The binder covers a largely helical surface of a DinB family protein from Cytophagia, where a cluster of histidines lies near a patch of hydrophobic side chains and loops bearing lysines. The target sequence, which may be one domain of the protein, is: MKLYLFLVLLCASVVANAQNRTAELRQELIDAFDMSEKYSLKICDQMPAEFYQFKATDSVMTFAEQWRHCVIFSINQIAGRTGVVNPLKERKLPKVMNKDQVVSEVKAMYAFIRKTVQELPEAKLYEKTGFTNGEIPMWRLIYAVENHIIHHRGQVIVYLRLKNIVPEGYVGW

The starting design is a 65-residue minibinder with the sequence: MITKELVKEILEFLMEKKVLVTDDEDYVKSLLQEDPDEDDLEDAFDYLVQMAKNFGVDISEFLNQ

Predicted structure:
């Protein structure tokens, strides 16, 4: 009897500790994406609407296309690997997006990411998914989406410079 | 008609010509995953056509299918 009660209490403690660690992981991911969104939206705001189809050379995407690419990539990578409903199956992005459309879709992208981080079952966050030379846990894939956004955001910050606009100061963590 | 197979063929060809990088490949593959609908296929196709244009690569052999 005492041994049985001890084992039950030990199992409950282990489960509670694991849930606390996952709650911290979710909060750190959400905080990172909140900061990422604030930075992205500031950069979108700084670019005048008339320059949204500007591109630095013929071999790169336009300012609007860079953001469209980020939105599609982020949502498709996350939905395709987690199995959550992909909002882009029902609502397609316009091929050419103006400033208001880009801002709207960037906000929707970040909302989708945060909702997924919040609601994905604990087991799914740690489930392995394919990556270059191996497998990574799903939470790492979600973070890799942030790295991809950072990559393209850095490119469009140069577009601001090319239009003689002083870009928002770096706010990376 | 744009098919998943056509898009894959163009993707592989442009990768062989070394005008695409991993980001381009992963973007296209993200549109092709599961059961891509007509809009997904068109999006991927248009992306690859534009990249071919950007780098002056002739893909006309794929456009007659």
């Amino acid at each position: 009897m005492k041994l049985y009660l001890f084992l039950v209490l030990l199992c409950a403690s282990v489960v509670a500790n694991a849930q606390n660690r996952t709650a911290e992981l979710r909060q750190e991911l959400i905080d990172a994406f909140d900061m990422s969104e604030k930075y992205s939206l500031k950069i979108c705001d700084q670019m005048p609407a008339e320059f949204y189809q500007f591109k630095a050379t013929d071999s790169v995407m336009t300012f609007a296309e860079q953001w469209r690419h980020c939105v599609i990539f982020s949502i498709n990578q996350i939905a395709g690997r987690t199995g959550v409903v992909n909002p882009l199956k029902e609502r397609k992005l316009p091929k050419v997006m103006n400033k208001d459309q880009v801002v709207s879709e960037v906000k929707a992208m970040y909302a989708f990411i945060r909702k997924t981080v919040q609601e994905l079952p604990e087991a799914k966050l740690y489930e392995k998914t394919g990556f270059t030379n191996g497998e990574i846990p799903m939470w790492r894939l979600i973070y890799a989406v942030e790295n991809h956004i950072i990559h393209h955001r850095g490119q469009v910050i140069v577009y601001l410079r090319l239009k003689n606009i002083v870009p928002e100061g770096y706010v990376g963590w | 008609m744009i098919t998943k197979e056509l898009v894959k063929e163009i993707l592989e060809f442009l990768m062989e010509k070394k005008v695409l990088v991993t980001d381009d490949e992963d973007y296209v593959k993200s549109l092709l995953q599961e059961d891509p609908d007509e809009d997904d296929l068109e999006d991927a196709f248009d992306y690859l056509v534009q990249m071919a244009k950007n780098f002056g690569v002739d893909i006309s052999e794929f456009l007659n299918q």

All structures are computed, and each effect on binding is a judgement drawn from the predicted interface, not a measurement.

In the starting model, the binder's second helix places Asp23 against the target's His69, His148 and His152, while Asp26, Tyr27 and Leu31 lie against the target patch formed by His69, Ile72 and Phe73. The following loop and third helix present Asp37, Asp40, Asp43 and Asp46 to the target's Arg68, Lys89, Lys92 and Lys95. Each candidate is made from the best design so far, the incumbent, and compared with it. Mutations always refer to binder residues.

The first candidate combines Tyr27 to His with Asp40 to Tyr, and is predicted to be far inferior to the incumbent in binding the target. It has no reliable modelled pose. Tyr27 normally rests on the target's His69, Ile72 and Phe73, and Asp40 forms salt bridges with its Lys89 and Lys92. A smaller, more polar ring and a lost charge could each be responsible.

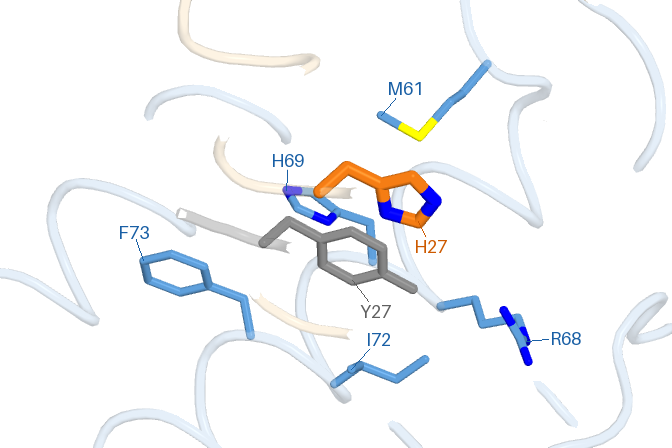
Tyr27 to His near the target's His69, Ile72 and Phe73, with the old side chain in gray, the new one in orange and target residues in blue. Here and below, any dashes link polar atoms that lie close in one sampled model; the text counts only contacts that most of the models share.

Asp23 to Met with Ser30 to Ala is expected to impair binding severely. The model cannot place this candidate with confidence. Methionine cannot reproduce the carboxylate's hydrogen bonds to the target histidines. Ser30 bonds to the target's Asn76 through backbone, which alanine could in principle preserve, so suspicion falls more on position 23.

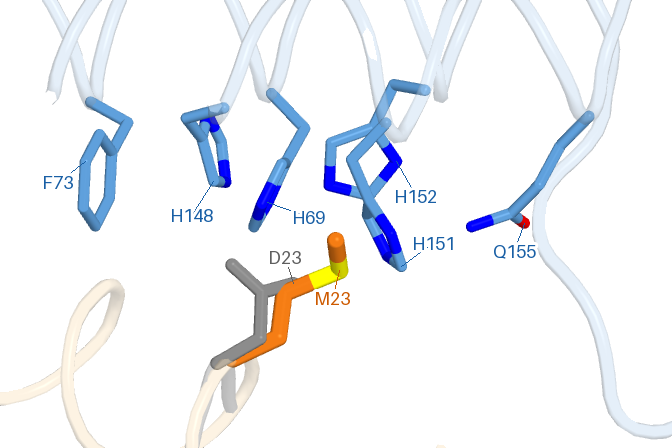
Asp23 to Met, overlaid on the incumbent's pose, near the target's His69, His148 and His152.

After Glu34 to Ala and Tyr47 to Asn, the predicted affinity is much lower. No dependable pose emerges. Glu34 only grazes the target's Gly80, and Tyr47 its His69, so the original contacts do not explain a loss this large.

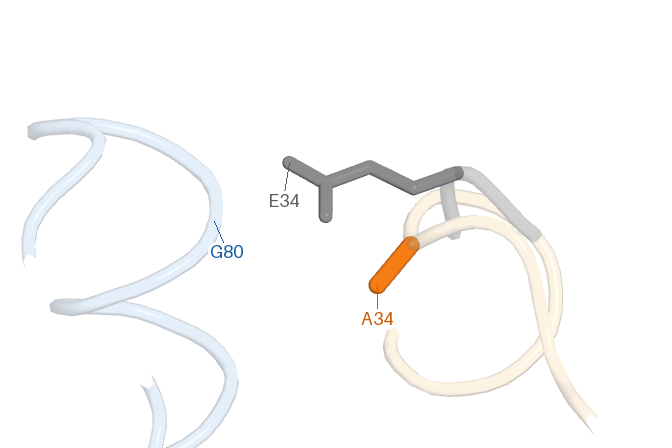
Glu34 to Ala, overlaid on the incumbent's pose, beside the target's Gly80.

Pro36 to Arg with Asp43 to Phe makes the binder inferior to the incumbent in predicted binding. Its placement is uncertain. Phenylalanine cannot form the salt bridges that Asp43 makes with the target's Arg68 and Lys95, and Arg36 brings a positive charge near its Lys89. Both changes plausibly weaken the match to this basic surface.

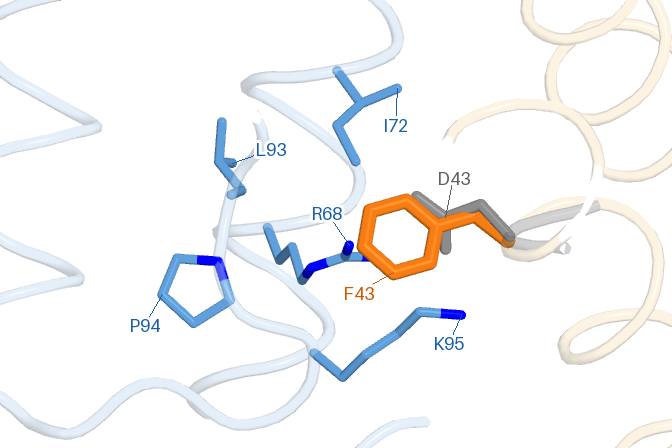
Asp43 to Phe, overlaid on the incumbent's pose, near the target's Arg68, Ile72 and Lys95.

Phe13 to His with Gln33 to Met is expected to improve binding greatly. Gln33 hydrogen bonds to the backbone of the target's Asn76, whereas Met33 lies against Gln77 and Gly80 and makes a backbone hydrogen bond to Lys89. The binder's Asp26 and Ser30 also gain contact with Gln77, and Glu34 settles onto Gly80. A flexible nonpolar chain may suit the helix surface that glycine leaves open. Position 13 has no stable target contact in either form, though an indirect contribution remains possible. This candidate becomes the incumbent, and both mutations carry forward.

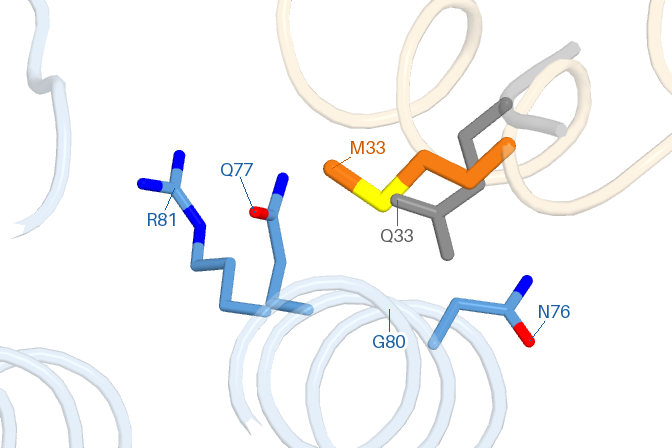
Gln33 to Met near the target's Asn76, Gln77, Gly80 and Arg81.

With Glu34 to Gln and Tyr47 to Leu, the computed affinity falls sharply. The pose is unresolved. Glutamine could in principle keep Glu34's contact with the target's Gly80 and its backbone bond to Lys89, and Tyr47 only brushes the target's Met61 and His69. Both replacements of Tyr47 so far accompany large losses, hinting at a structural role, but position 34 changes in both candidates too.

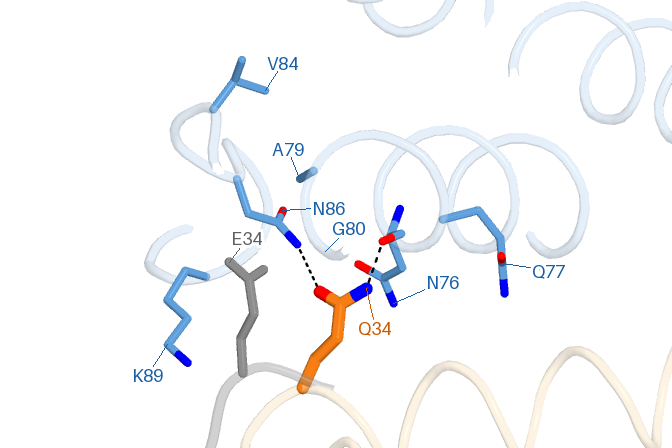
Glu34 to Gln near the target's Gly80, Asn86 and Lys89.

In modelled binding, Asp23 to Thr with Asp40 to Arg leaves the binder far behind the incumbent. Thr23 makes no lasting contact with the target histidines. Arg40 hydrogen bonds to the target's Asn76, but gives up the salt bridges to Lys89 and Lys92 and probably repels the nearby Lys89. The backbone bond from the binder's Met33 to Lys89 also disappears.

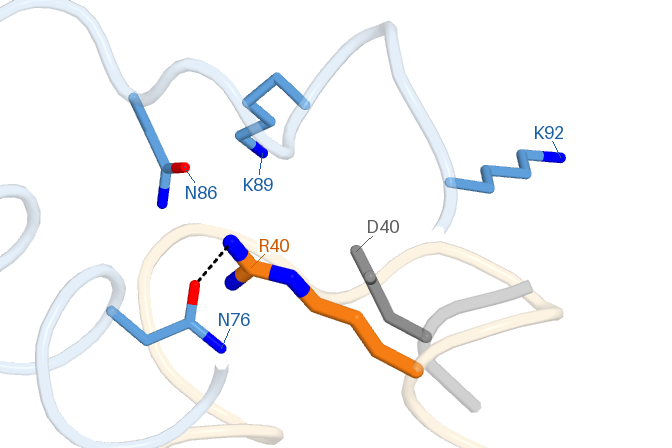
Asp40 to Arg near the target's Asn76, Lys89 and Lys92.

Met33 to Leu with Phe55 to Tyr is predicted to impair binding. Leu33 keeps the target's Gly80 and the backbone bond to Lys89 but loses Gln77, perhaps because its branched chain has less reach. Tyr55 drops the contact that phenylalanine makes with the target's Ser59. New packing of the binder's Tyr47 against His69 apparently does not compensate.

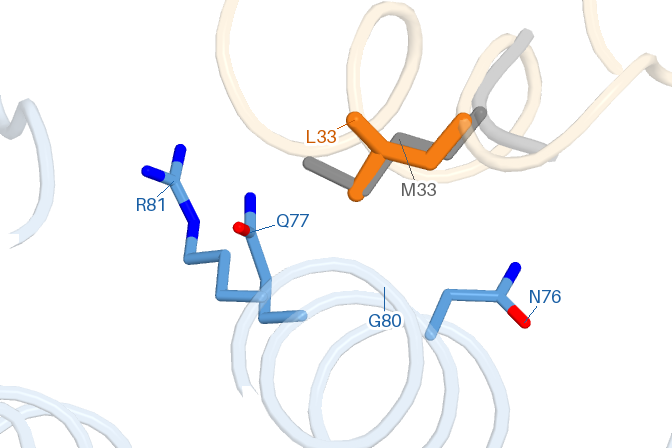
Met33 to Leu near the target's Gln77, Gly80 and Arg81.

After Asp23 to Tyr and Asp46 to Ala, the expected affinity is far lower. Tyr23 leans on the target's His148 in place of the hydrogen bonds to the histidine cluster, and Ala46 cannot form the salt bridge to Lys95. The binder's loop also loosens, with Met33 losing its bond to Lys89 and Glu34 leaving Gly80.

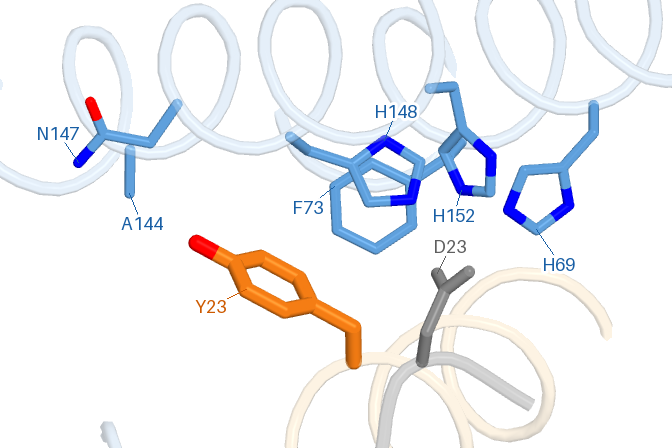
Asp23 to Tyr near the target's His69, His148 and His152.

Asp23 to Ile with Asp46 to Glu yields a predicted binder much inferior to the incumbent. Glu46 preserves the salt bridge to the target's Lys95, and Met33 even adds contact with Arg81. Ile23, however, merely sits against the target's His148 and His151. The loss therefore most likely arises at position 23, where nonpolar contact seems a poor substitute for hydrogen bonding.

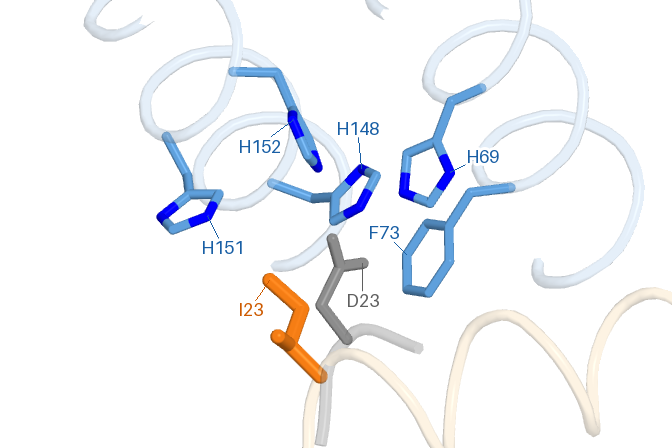
Asp23 to Ile near the target's His69, His148, His151 and His152.

Glu34 to Tyr with Pro36 to Glu is computed to weaken binding considerably. Tyr34 hydrogen bonds to the target's Asn86 and the backbone of Gly80, and lies against Asn86 and Lys89, while Glu36 makes no stable contact. The binder's Asp37 gains a salt bridge to Lys89 and Met33 reaches Arg81, but the backbone bonds from positions 33 and 34 to Lys89 are lost, as is the bridge from Asp40 to Lys92. A bulky ring or the removal of proline may reshape the loop unfavorably.

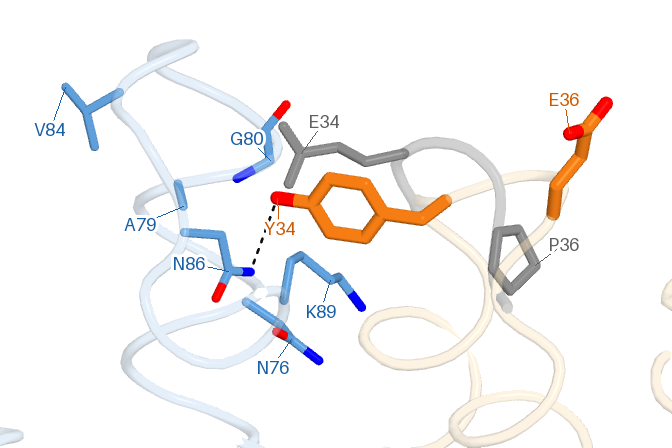
Glu34 to Tyr and Pro36 to Glu near the target's Gly80, Asn86 and Lys89.

Following Asp26 to Glu and Glu34 to Lys, the predicted affinity is much lower. The candidate has no well-defined pose. Glu26 extends a negative charge where Asp26 meets the target's hydrophobic Phe73, and Lys34 reverses the charge beside the target's Lys89. Either could be unfavorable.

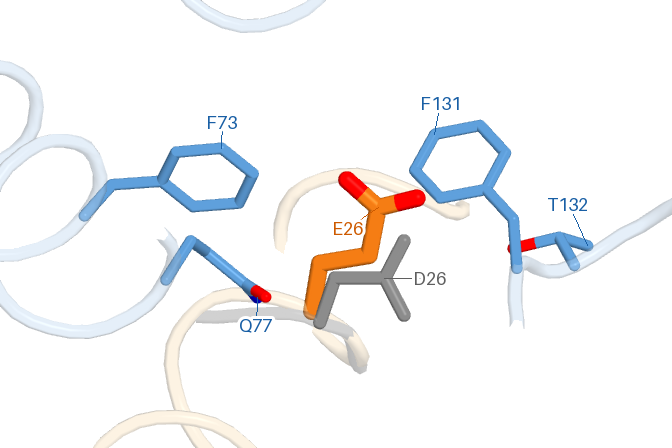
Asp26 to Glu, overlaid on the incumbent's pose, near the target's Phe73, Gln77, Phe131 and Thr132.

For binding the target, Asp23 to His with Glu34 to Phe is predicted to be far inferior to the incumbent. His23 still hydrogen bonds to the target's His69 and His148, but not to His152. Phe34 retains the contacts with Gly80 and Lys89, while the binder's Asp35 gains a backbone bond to Lys89 and Met33 loses its own. With so much preserved, the size of the loss may reflect the missing negative charge at position 23, although the mutations cannot be separated.

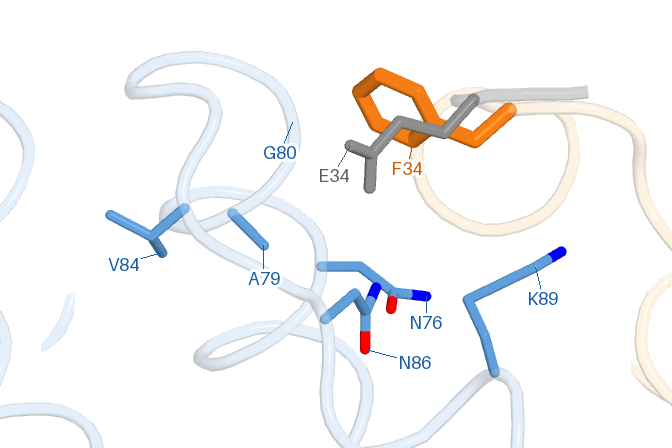
Glu34 to Phe near the target's Gly80, Asn86 and Lys89.

Asp26 to Met with Glu34 to Gln is expected to improve binding. Met26 keeps the contact with the target's Phe73 and the backbone bond to Gln77, and extends to Phe131 and Thr132. A nonpolar chain plausibly suits these aromatic neighbors better than a carboxylate. Gln34 retains Gly80 and Lys89 and adds a hydrogen bond to the target's Asn86. Its tolerance here suggests that Tyr47 to Leu drives the earlier loss with Gln34, but the present gain belongs to the pair. Both mutations carry forward in the new incumbent.

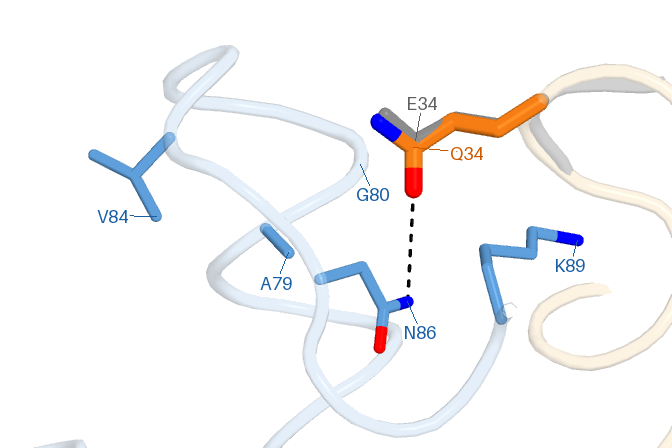
Glu34 to Gln near the target's Gly80, Val84, Asn86 and Lys89.

After Leu31 to Pro and Glu42 to Ile, the modelled affinity drops steeply. No trustworthy pose is found. Leu31 rests on the target's Ile72, and proline probably both disturbs that hydrophobic contact and distorts the second helix. Glu42 has only marginal contact with the target's Lys95, making it the less likely cause.

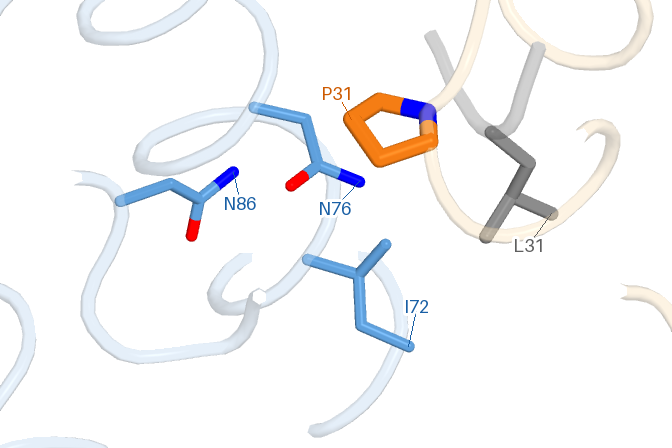
Leu31 to Pro near the target's Ile72, Asn76 and Asn86.

Pro36 to Leu with Asp40 to Ser makes the binder far inferior to the incumbent in expected binding. Ser40 loses the salt bridges and only skims the target's Lys92, while Leu36 has no lasting contact. The binder's Met33 and Gln34 both lose their backbone bonds to Lys89, and Gln34 shifts from Gly80 to Asn76. The proline, the charge or both probably help position this loop.

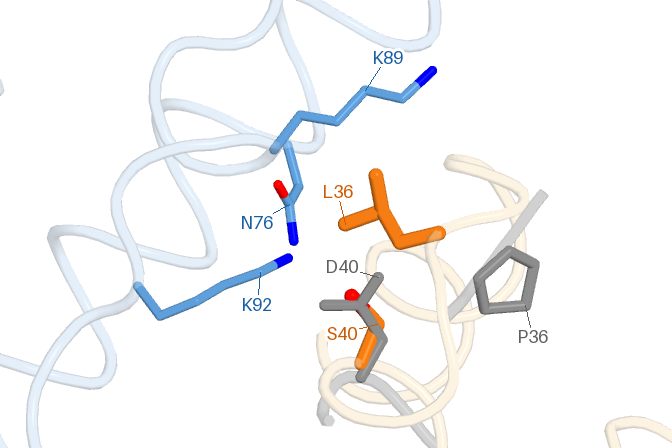
Asp40 to Ser and Pro36 to Leu near the target's Asn76, Lys89 and Lys92.

Met26 to Lys with Glu42 to Tyr is predicted to impair binding heavily. The model does not settle on a pose. Lysine brings a charge to the site where methionine packs against the target's Phe73, Phe131 and Thr132, which probably matters more than replacing the peripheral Glu42.

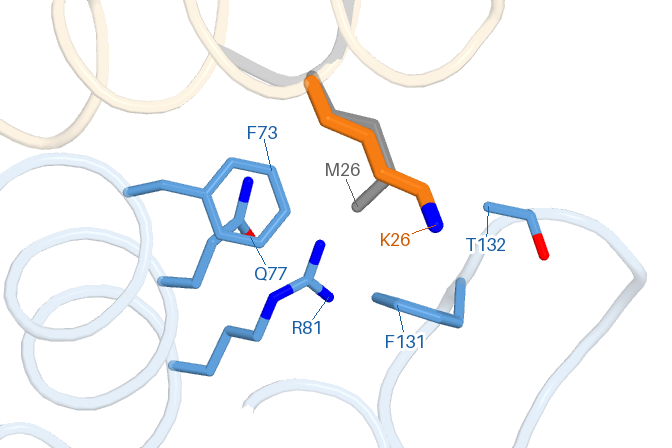
Met26 to Lys, overlaid on the incumbent's pose, near the target's Phe73, Phe131 and Thr132.

With Asp23 to Asn and Asp37 to Asn, the computed affinity is far lower. Asn23 loses the hydrogen bonds to the target histidines, and Asn37 the salt bridge to Lys92. The binder's Met33 and Asp40 also lose their bonds to Lys89, while Asp43 gains a bridge to Lys95 and Tyr47 packs against His69. Asparagine nearly matches aspartate in shape, so charge appears important at one or both positions.

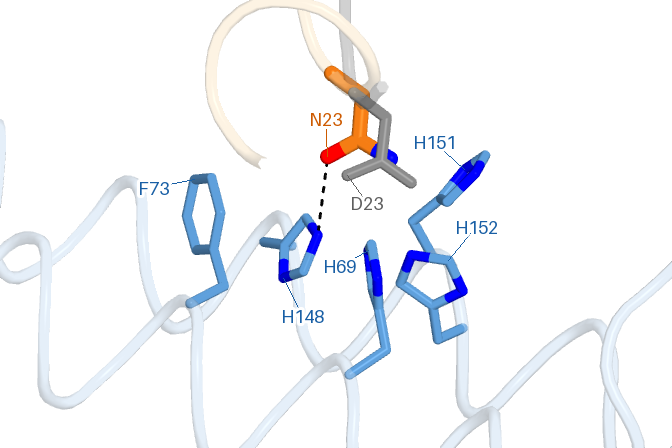
Asp23 to Asn near the target's His69, Phe73, His148 and His152.

Met33 to Tyr with Gln34 to Met leaves the binder far below the incumbent in predicted binding. Tyr33 covers the target's Gln77, Gly80 and Arg81, as Met33 does in the incumbent, and adds a hydrogen bond to Arg81. However, Met34 loses the bond to Asn86 and scarcely reaches Gly80, and neither residue keeps its backbone bond to Lys89. The new bond apparently cannot offset the loosened loop.

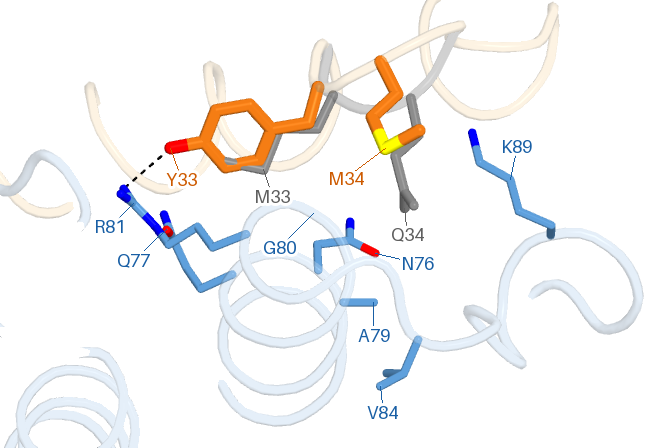
Met33 to Tyr and Gln34 to Met near the target's Gln77, Gly80, Arg81 and Lys89.

The best design overall carries Phe13 to His, Asp26 to Met, Gln33 to Met and Glu34 to Gln. It has a confidently modelled interface and is predicted to bind far better than the starting design. Its sequence is: MITKELVKEILEHLMEKKVLVTDDEMYVKSLLMQDPDEDDLEDAFDYLVQMAKNFGVDISEFLNQ

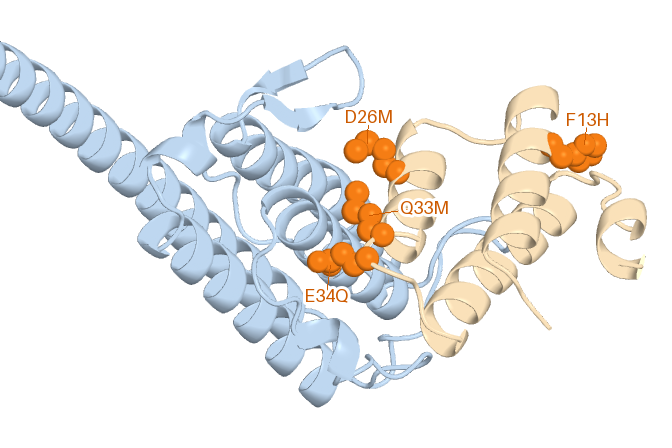
The final complex, with the target in pale blue, the binder in pale orange and side chains that differ from the start as orange spheres.

Because all mutations come in pairs, preferences at single positions are inferences. The predictions most consistently favor aspartate at binder position 23, facing the target's His69, His148 and His152. Every replacement, including asparagine and histidine, accompanies a large predicted loss. Beside it they favor nonpolar packing, with Met26 against the target's Phe73, Phe131 and Thr132, and Tyr27 and Leu31 over the patch around Ile72.

In the binder's loop, the predictions favor a flexible methionine at 33 across the target's Gln77, Gly80 and Arg81, and glutamine at 34 reaching Asn86, both with backbone bonds to Lys89. They also favor acidic residues at binder positions 37, 40, 43 and 46, opposite the target's Arg68, Lys89, Lys92 and Lys95. They disfavor a charge at 26, proline at 31, aromatic rings at 33 or 34, and positive charges near the target lysines. Pro36 and Tyr47 are best retained despite their faint contacts, since they may support the binder's shape.